Client: This site on PTS sugar transporter subunit IIB from Bacillales mixes greasy side chains with charged groups and exposed backbone. How can a nanobody cover the first without leaving the others short of hydrogen bonds?

The target sequence is: MNTILVATSTSENKMNTVADKIRNYCQAENIEAEVIASNVYKADLEEISPAVIVLLGQNVLETDIPIVDGVPFMTTIGENEAFQQIQSHLHT

The starting nanobody is: QVQLVESGGGVVQPGRSLRLSCAASGSSGPLVAEGWYRQAPGKQRELVASIYFWFDETNYADSVKGRFTISRDNSKNTMYLQMNSLKPEDTAVYYCYAVYQPSDDPDDDDYPAYWGQGTQVTVSS

The predicted pose of the binder on its target:
């Protein structure tokens, strides 16, 4: 129902690790969300219809879907603040 | 490898201003993010301000919005934190950090982060 898309415009090496971190945050907060990881060039945003996109790399998307900078999850700096931004876009 | 050196800390009275500097030296890939954390005695680290260059995005903790301004001088490779209207609760050790993109291996997306050693800011009446 709530879908979080972890999208990368760079290497795909980190996207699944970031997705796992976000899943762990969701579990810790008792948030039901599906987390999907994909390359921005492969993702079908209309089919996925995410509530929020967590973007790894430069923003190359033109979409009305909310975008959160995913760099904090790759560096462990600012993870809590980034997750709060993600959470603000989810429907309960 | 990159070295970060903070400066500009000190002891000031409430309501005064300080400007912190974080000068970077050395070489690495392009700068992706940088910012300031602070840690007061007996408290956890708090993210104060950050710049994310890929999104051209600047963020501040709610406790400092409207009082603190983060900025950068690319010619000096130096980041600043202008701290106005200082309060006793701003007392902390302030650490700068910077995150760089790897420069030599497209399969290596470890984003190395570097930290300064910290500068003390004390706001005391």
């Amino acid at each position: 129902m709530n879908t979080i898309l972890v999208a990368t415009s760079t290497s795909e090496n980190k996207m699944n690790t970031v997705a796992d971190k976000i899943r762990n945050y969701c579990q810790a907060e008792n948030i039901e969300a599906e987390v999907i990881a994909s390359n921005v060039y492969k993702a079908d945003l209309e089919e996925i219809s995410p509530a929020v996109i967590v973007l790894l790399g430069q923003n190359v998307l033109e979409t009305d879907i909310p975008i959160v900078d995913g760099v904090p999850f790759m560096t462990t700096i600012g993870e809590n603040e980034a997750f709060q931004q993600i959470q603000s876009h989810l429907h309960t | 490898q990159v070295q970060l050196v903070e400066s500009g800390g000190g002891v000031v009275q409430p309501g005064r201003s300080l400007r912190l500097s974080c000068a970077a030296s050395g070489s690495s890939g392009p700068l992706v993010a940088e910012g300031w954390y602070r840690q007061a005695p007996g408290k956890q680290r708090e993210l104060v301000a950050s710049i994310y260059f890929w999104f051209d995005e600047t963020n501040y903790a709610d406790s400092v919005k409207g009082r603190f301004t983060i900025s950068r001088d690319n010619s000096k490779n130096t980041m600043y934190l202008q701290m106005n209207s200082l309060k006793p609760e701003d007392t902390a050790v302030y650490y700068c950090y910077a995150v760089y993109q790897p420069s030599d291996d497209p399969d290596d997306d470890d984003y190395p982060a570097y930290w300064g050693q910290g500068t003390q800011v004390t706001v005391s009446s």

Consultant: All structures and binding effects here are computed, and only experiments could confirm them. Numbering runs sequentially along each chain, with no antibody scheme. Initially, the binder's CDR2 lies around target Asp69 and Val71, its CDR3 reaches target Lys14, Met74 and Thr75, and its framework covers target Ile77. Changes are always to the binder, and each design is compared with its parent, the best so far.

Client: With Phe53→Tyr + Thr58→Ile + Ser103→Thr + Pro112→Ala, would you expect a stronger or weaker binder?

Consultant: Stronger, by prediction, so this becomes the parent. None of these positions steadily touches the target, before or after. Elsewhere, binder Asp109 gains hydrogen bonds with target Ser11 and Lys14, and binder Tyr111 meets target Val71. The benefit may be indirect, through loop shape.

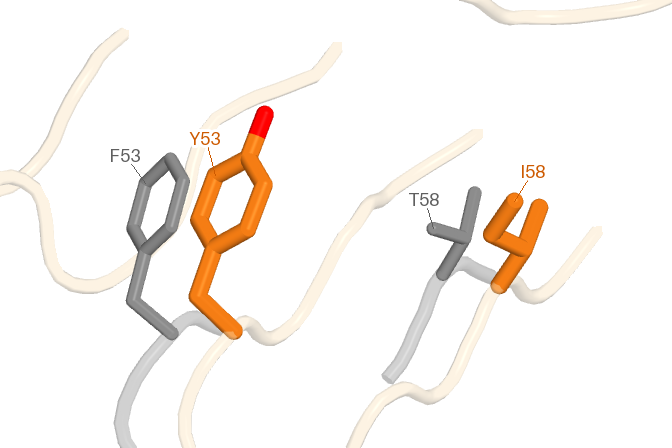
Phe53→Tyr + Thr58→Ile, with old side chains gray and new ones orange; target residues, blue in close-ups, are too distant to appear. Throughout, dashed lines are the polar contacts of just the one model drawn; a bond that most other predictions lack is treated as absent in the text.

Client: Would Phe55→Trp + Asp109→Tyr be preferred over that parent?

Consultant: No, the parent is predicted to bind better, and the variant finds no reliable placement. Phe55 rests against target Leu55, Asn59, Ile67 and Asp69, while Asp109 bonds to the Ser11 loop. Larger rings may crowd either spot.

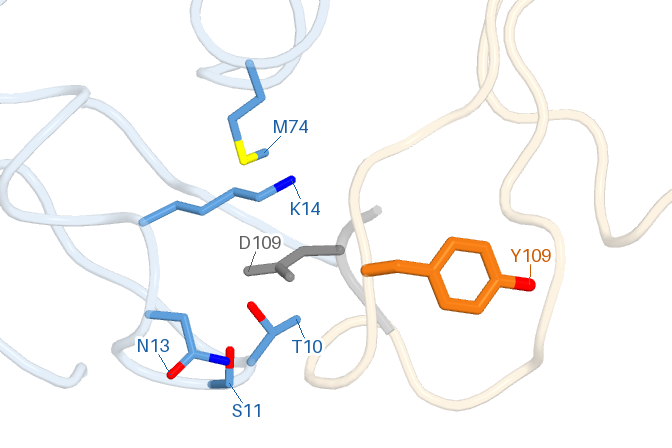
Asp109→Tyr overlaid on the parent's pose, near target Ser11, Asn13 and Lys14.

Client: True or false: Phe55→Thr + Gln101→Lys strengthens binding.

Consultant: True, predicted binding improves greatly, and both changes are kept. Thr55 still touches target Leu55 and Ile67 but adds a hydrogen bond to Asp69, which phenylalanine's ring cannot offer. Binder Trp54 and Glu57 gain bonds to target backbone at Asn59 and Asp69 respectively, although binder Asp110 loses its salt bridge to target Lys14. Position 101 makes no steady contact either way, so threonine is the likelier cause, though it is not tested alone.

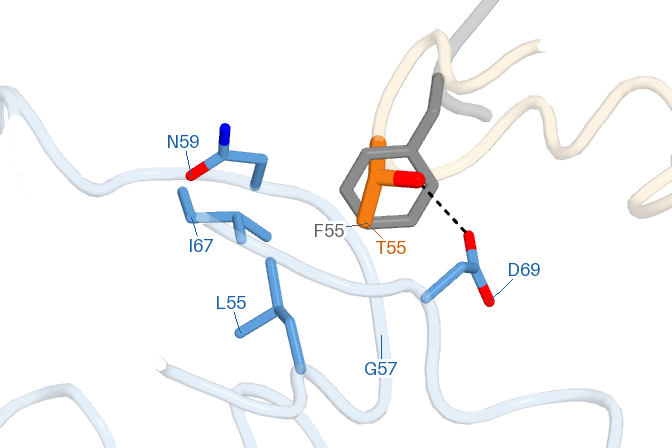
Phe55→Thr among target Leu55, Asn59, Ile67 and Asp69.

Client: Were the binder to carry Tyr52→Glu + Tyr53→Leu + Pro106→Trp + Asp107→Glu, how would it fare?

Consultant: Likely far worse, with no dependable modelled pose. Tyr52 lies against target Asp69 and Pro72, so glutamate would replace a ring with a like charge beside an acid. Asp107's hydrogen bond to target Ser11 is also at risk.

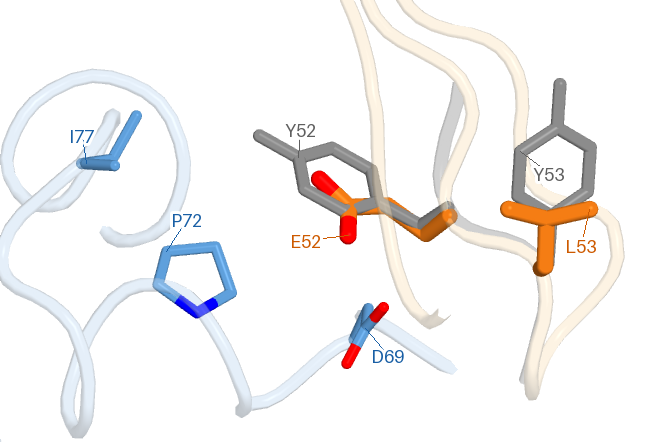
Tyr52→Glu + Tyr53→Leu near target Asp69 and Pro72.

Client: Is Trp54→Phe + Thr55→Asn + Glu57→Lys + Asp109→Glu stronger or weaker?

Consultant: Much weaker, the prediction says, and its placement is uncertain. The CDR2 residues bonding to target Asn59 and Asp69 all change together, which plausibly undoes that grip.

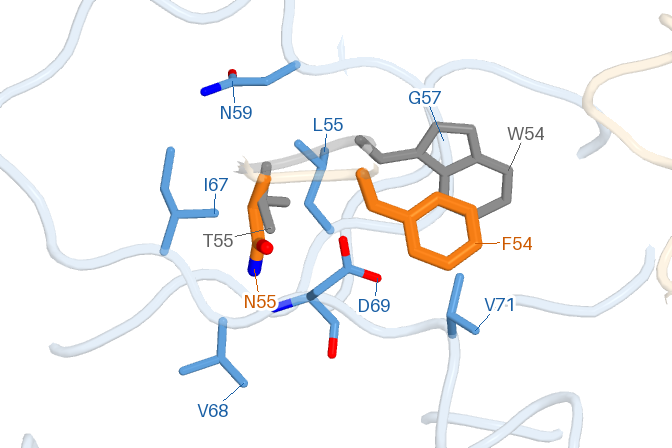
Trp54→Phe + Thr55→Asn overlaid on the parent's pose, near target Gly57, Asn59 and Asp69.

Client: Would Tyr52→His + Tyr97→Phe be preferred?

Consultant: No, neither is predicted to bind better, so the parent stays. His52 hydrogen-bonds to target Asp69 but gives up Pro72, and binder Trp54 loses its bond to target Asn59, perhaps an even trade. Phe97 still covers target Ile77, suggesting that this contact needs no hydroxyl.

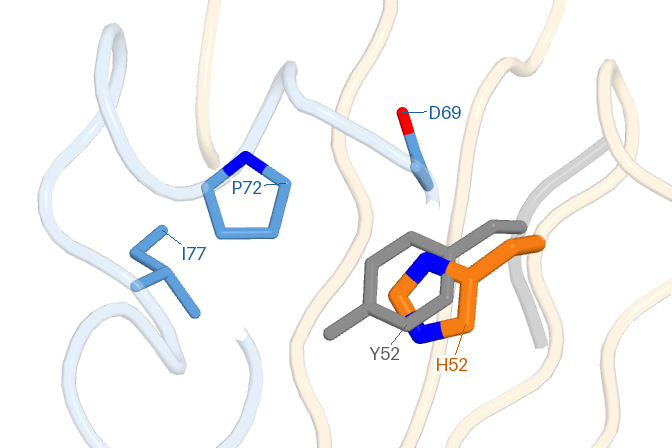
Tyr52→His beside target Asp69 and Pro72.

Client: True or false: Pro106→Ser + Asp107→His + Tyr111→Lys + Ala113→Tyr improves binding.

Consultant: False; predicted binding is far weaker, without a settled pose. Lysine would bring charge to where Tyr111 covers target Met74 and Thr75, and tyrosine would add bulk where Ala113 just grazes target Ile77. Either could contribute.

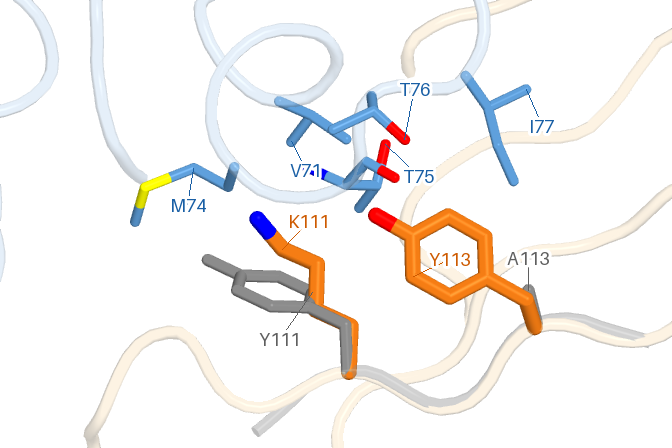
Tyr111→Lys + Ala113→Tyr overlaid on the parent's pose, near target Met74, Thr75 and Ile77.

Client: How would Trp54→Phe + Glu57→Asp fare?

Consultant: Likely on par with the parent, which stays. Phe54 keeps target Gly57, Gln58 and Val71 but loses Leu56 and the Asn59 bond, and the shorter Asp57 no longer bonds to Asp69's backbone. CDR3 may compensate, gaining bonds to target Thr10 and Ser11 and recovering the Lys14 salt bridge.

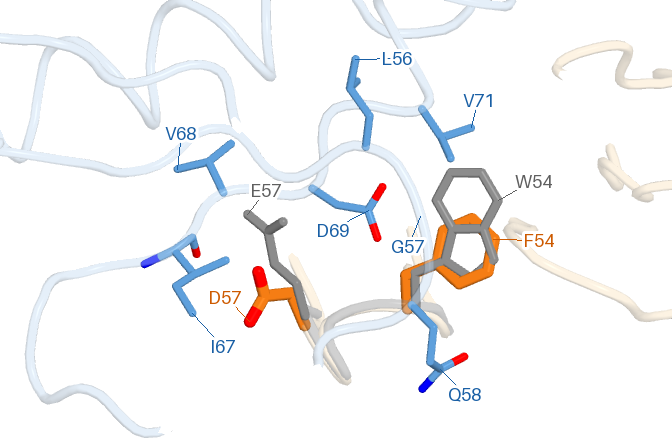
Trp54→Phe + Glu57→Asp near target Gly57, Gln58, Asp69 and Val71.

Client: Stronger or weaker with Tyr52→Ser + Tyr97→Arg + Asp107→Glu + Tyr111→His?

Consultant: Far weaker in the model, with no convincing pose. The tyrosines covering target Pro72, Ile77 and Met74 all give way to more polar residues, probably sacrificing nonpolar contact across the site.

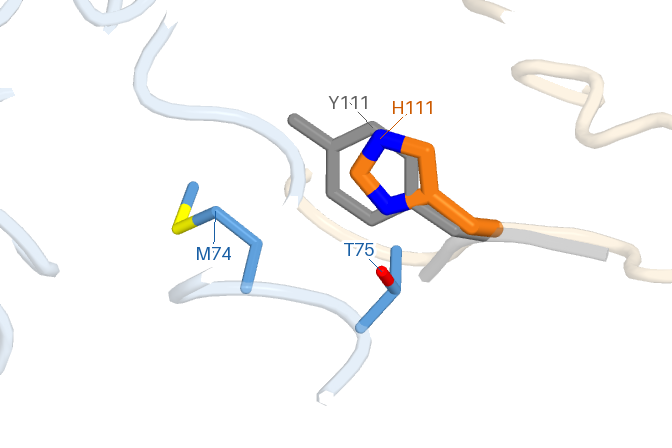
Tyr111→His overlaid on the parent's pose, beside target Met74 and Thr75.

Client: Would you prefer Glu57→Pro + Pro106→Ala + Asp107→Ser + Tyr111→Asn?

Consultant: No, the parent is expected to bind far better, and the variant cannot be placed reliably. Proline removes the side chain bonding to target Asp69 and may distort CDR2, while asparagine seems a poor partner for greasy target Met74.

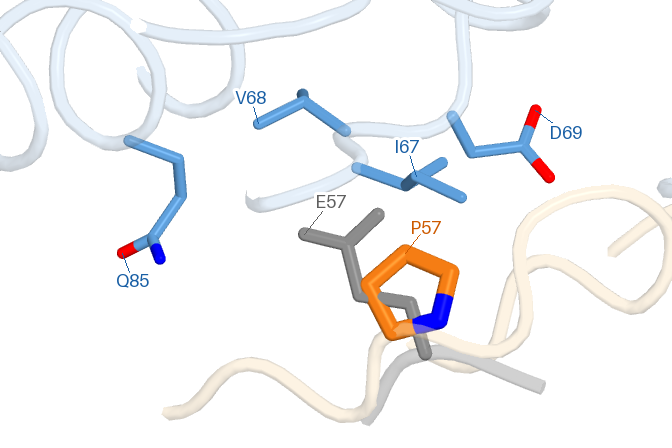
Glu57→Pro overlaid on the parent's pose, near target Ile67, Val68 and Asp69.

Client: True or false: Tyr52→Gly + Asp56→Asn + Pro102→Ala + Tyr111→Val strengthens binding.

Consultant: False; computed binding gets weaker. Gly52 loses target Pro72 and only brushes Asp69, while Val111 keeps target Met74 but not Thr75. Positions 56 and 102 make no steady contact. Losing the ring at 52 is a plausible cost, though not an isolated one.

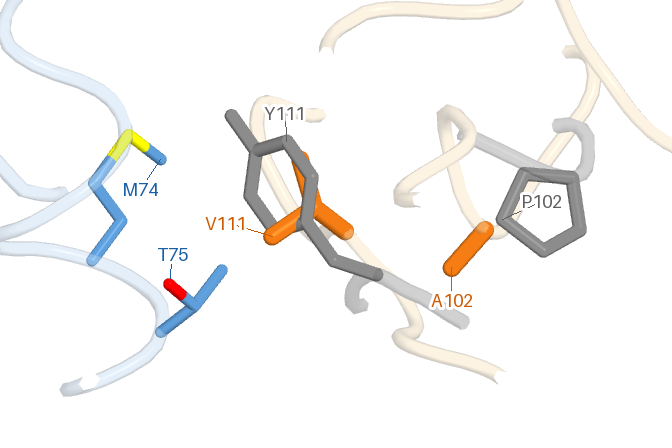
Tyr111→Val + Pro102→Ala, with target Met74 and Thr75.

Client: Were it to carry Tyr53→His + Thr55→Leu, how would it do?

Consultant: Likely worse. Position 53 hardly engages the target either way. The new leucine touches target Asn59, Ile67, Val68 and Asp69 but lacks threonine's hydroxyl for bonding to Asp69. Binder Trp54 and Glu57 also lose their bonds to target backbone, so extra grease seems a poor exchange here.

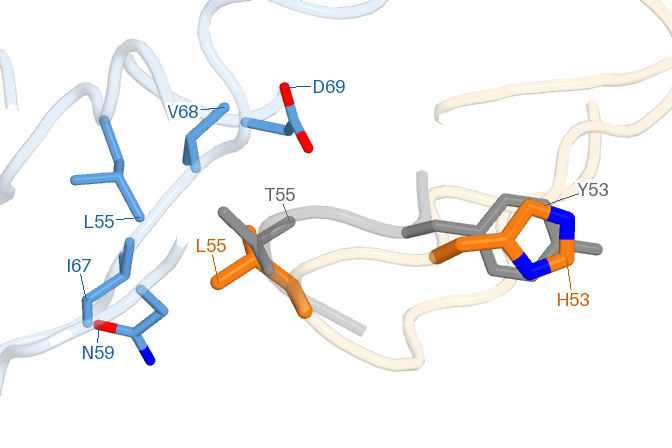
Thr55→Leu + Tyr53→His near target Asn59, Ile67 and Asp69.

Client: Is Tyr52→Pro + Tyr53→Met + Asp109→Ser + Tyr111→Asp stronger or weaker?

Consultant: Predicted to be much weaker, with no clear binding mode. Proline removes the aromatic ring over target Pro72, and aspartate would set a charge against target Met74, probably at a cost in lost hydration.

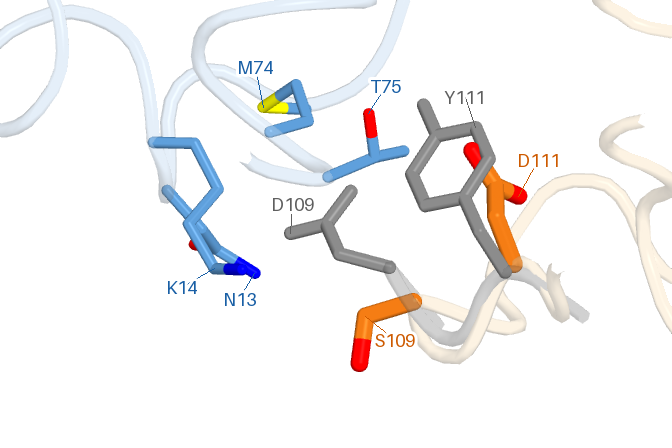
Tyr111→Asp + Asp109→Ser overlaid on the parent's pose, near target Lys14 and Met74.

Client: Would Ala33→Tyr + Thr55→Lys + Asp109→Gln + Tyr111→Val be preferred?

Consultant: No, predictions strongly favor the parent and leave this pose unresolved. Ala33 skims target Val71, so tyrosine may not fit. Lysine might pair with target Asp69 but could be too long for threonine's niche.

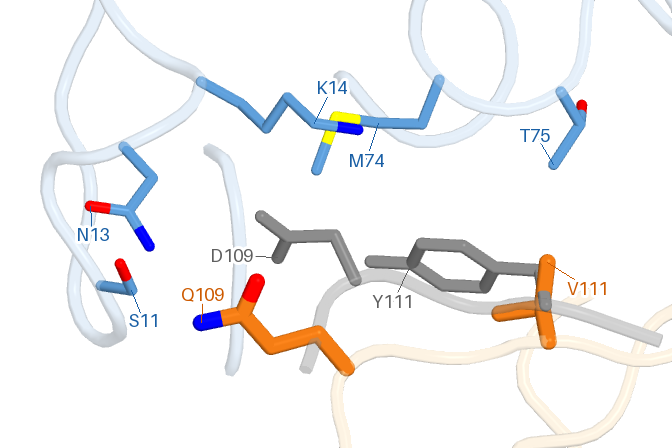
Asp109→Gln + Tyr111→Val overlaid on the parent's pose, near target Lys14 and Met74.

Client: True or false: Ala33→Tyr + Thr55→Lys + Asp109→Trp + Tyr111→Phe improves binding.

Consultant: False; predicted binding falls sharply, again without a trustworthy pose. Offering rings to target Lys14 and Met74 brings no rescue, which casts suspicion on the shared changes at 33 and 55 without separating them.

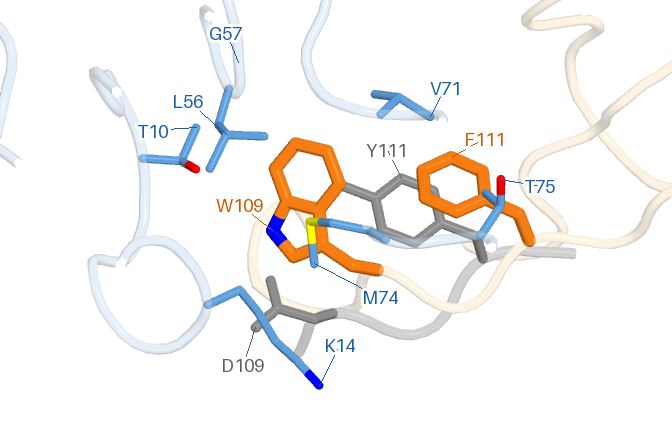
Asp109→Trp + Tyr111→Phe near target Lys14, Val71 and Met74.

Client: How would Tyr52→Trp + Glu57→Asn + Tyr97→His + Asp109→Tyr fare?

Consultant: Likely far worse. Yet Trp52 adds target Val71, Asn57 bonds to target Ile67 and Asp69, and His97 and Tyr109 still touch target Ile77 and Lys14 respectively. Binder Tyr37 loses its bond to target Gly78, and binder Trp54 leaves target Leu56, but the contacts don't fully explain so large a drop.

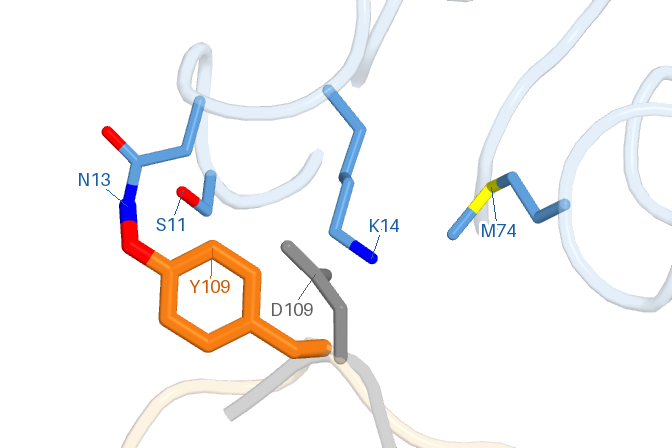
Asp109→Tyr near target Ser11, Asn13 and Lys14.

Client: Stronger or weaker with Glu57→Thr + Tyr111→Val?

Consultant: Stronger, as predicted, and this becomes the parent. Thr57 gives up the bond to target Asp69 but removes a negative charge near it. Val111 keeps target Met74, and its smaller size may let neighbors close in: binder Trp54 now reaches target Met74 and Asp69, and binder Val99 reaches target Val71. Valine also appears in weaker designs, so the credit stays with the pair.

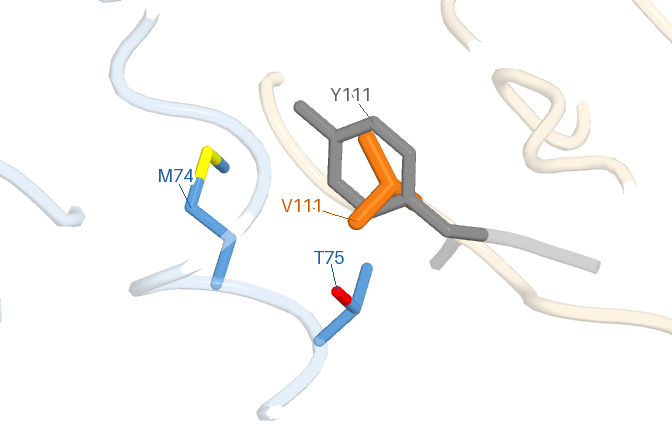
Tyr111→Val beside target Met74 and Thr75.

Client: Would Trp54→Arg + Val99→Met + Asp109→Phe + Ala113→Phe be preferred?

Consultant: No, the parent is predicted to bind far better, and the variant has no firm pose. Arginine probably cannot reproduce Trp54's broad fit from target Leu56 to Met74. Phenylalanine also lacks the carboxylate of Asp109, which bonds with target Ser11, Asn13 and Lys14.

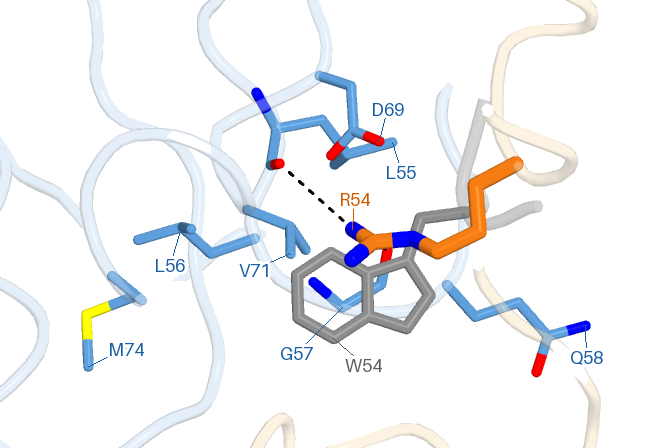
Trp54→Arg among target Leu56, Gly57, Asp69, Val71 and Met74.

Client: Which design is best overall?

Consultant: The one carrying Phe53→Tyr + Phe55→Thr + Glu57→Thr + Thr58→Ile + Gln101→Lys + Ser103→Thr + Tyr111→Val + Pro112→Ala. It is predicted to bind far better than the start, with a confidently modelled interface.

Its sequence is: QVQLVESGGGVVQPGRSLRLSCAASGSSGPLVAEGWYRQAPGKQRELVASIYYWTDTINYADSVKGRFTISRDNSKNTMYLQMNSLKPEDTAVYYCYAVYKPTDDPDDDDVAAYWGQGTQVTVSS

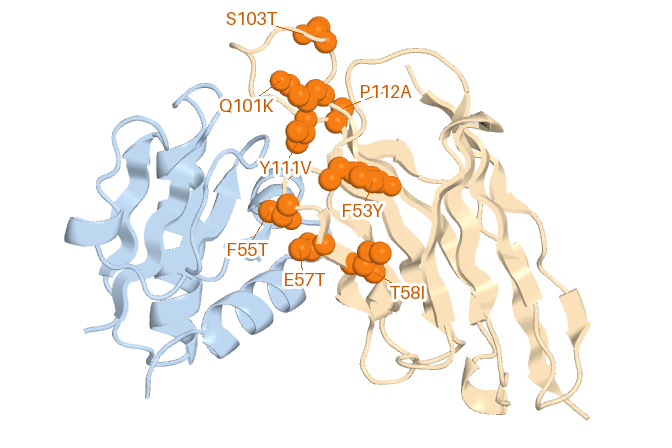
The final complex, with the target pale blue, the binder pale orange and side chains that differ from the start as orange spheres.

Client: What does this target want from a binder?

Consultant: The predictions favor nonpolar cover edged with hydrogen bonds. In CDR2, that means a ring at 52 beside target Asp69, an aromatic at 54 over target Gly57 and Val71, and a small hydroxyl-bearing residue at 55 to bond with Asp69. In CDR3, they favor compact nonpolar residues at 99 and 111 against target Val71, Thr75 and Met74, with acids at 109 and 110 facing the Ser11 loop and Lys14. Binder Tyr37, Tyr97 and Trp115 cover target Ile77.

They disfavor designs with bulk at 33, 55 or 113, polar or charged residues at 111, or no aromatic ring at 52. Since these changes always come in groups, each single-position preference remains an inference.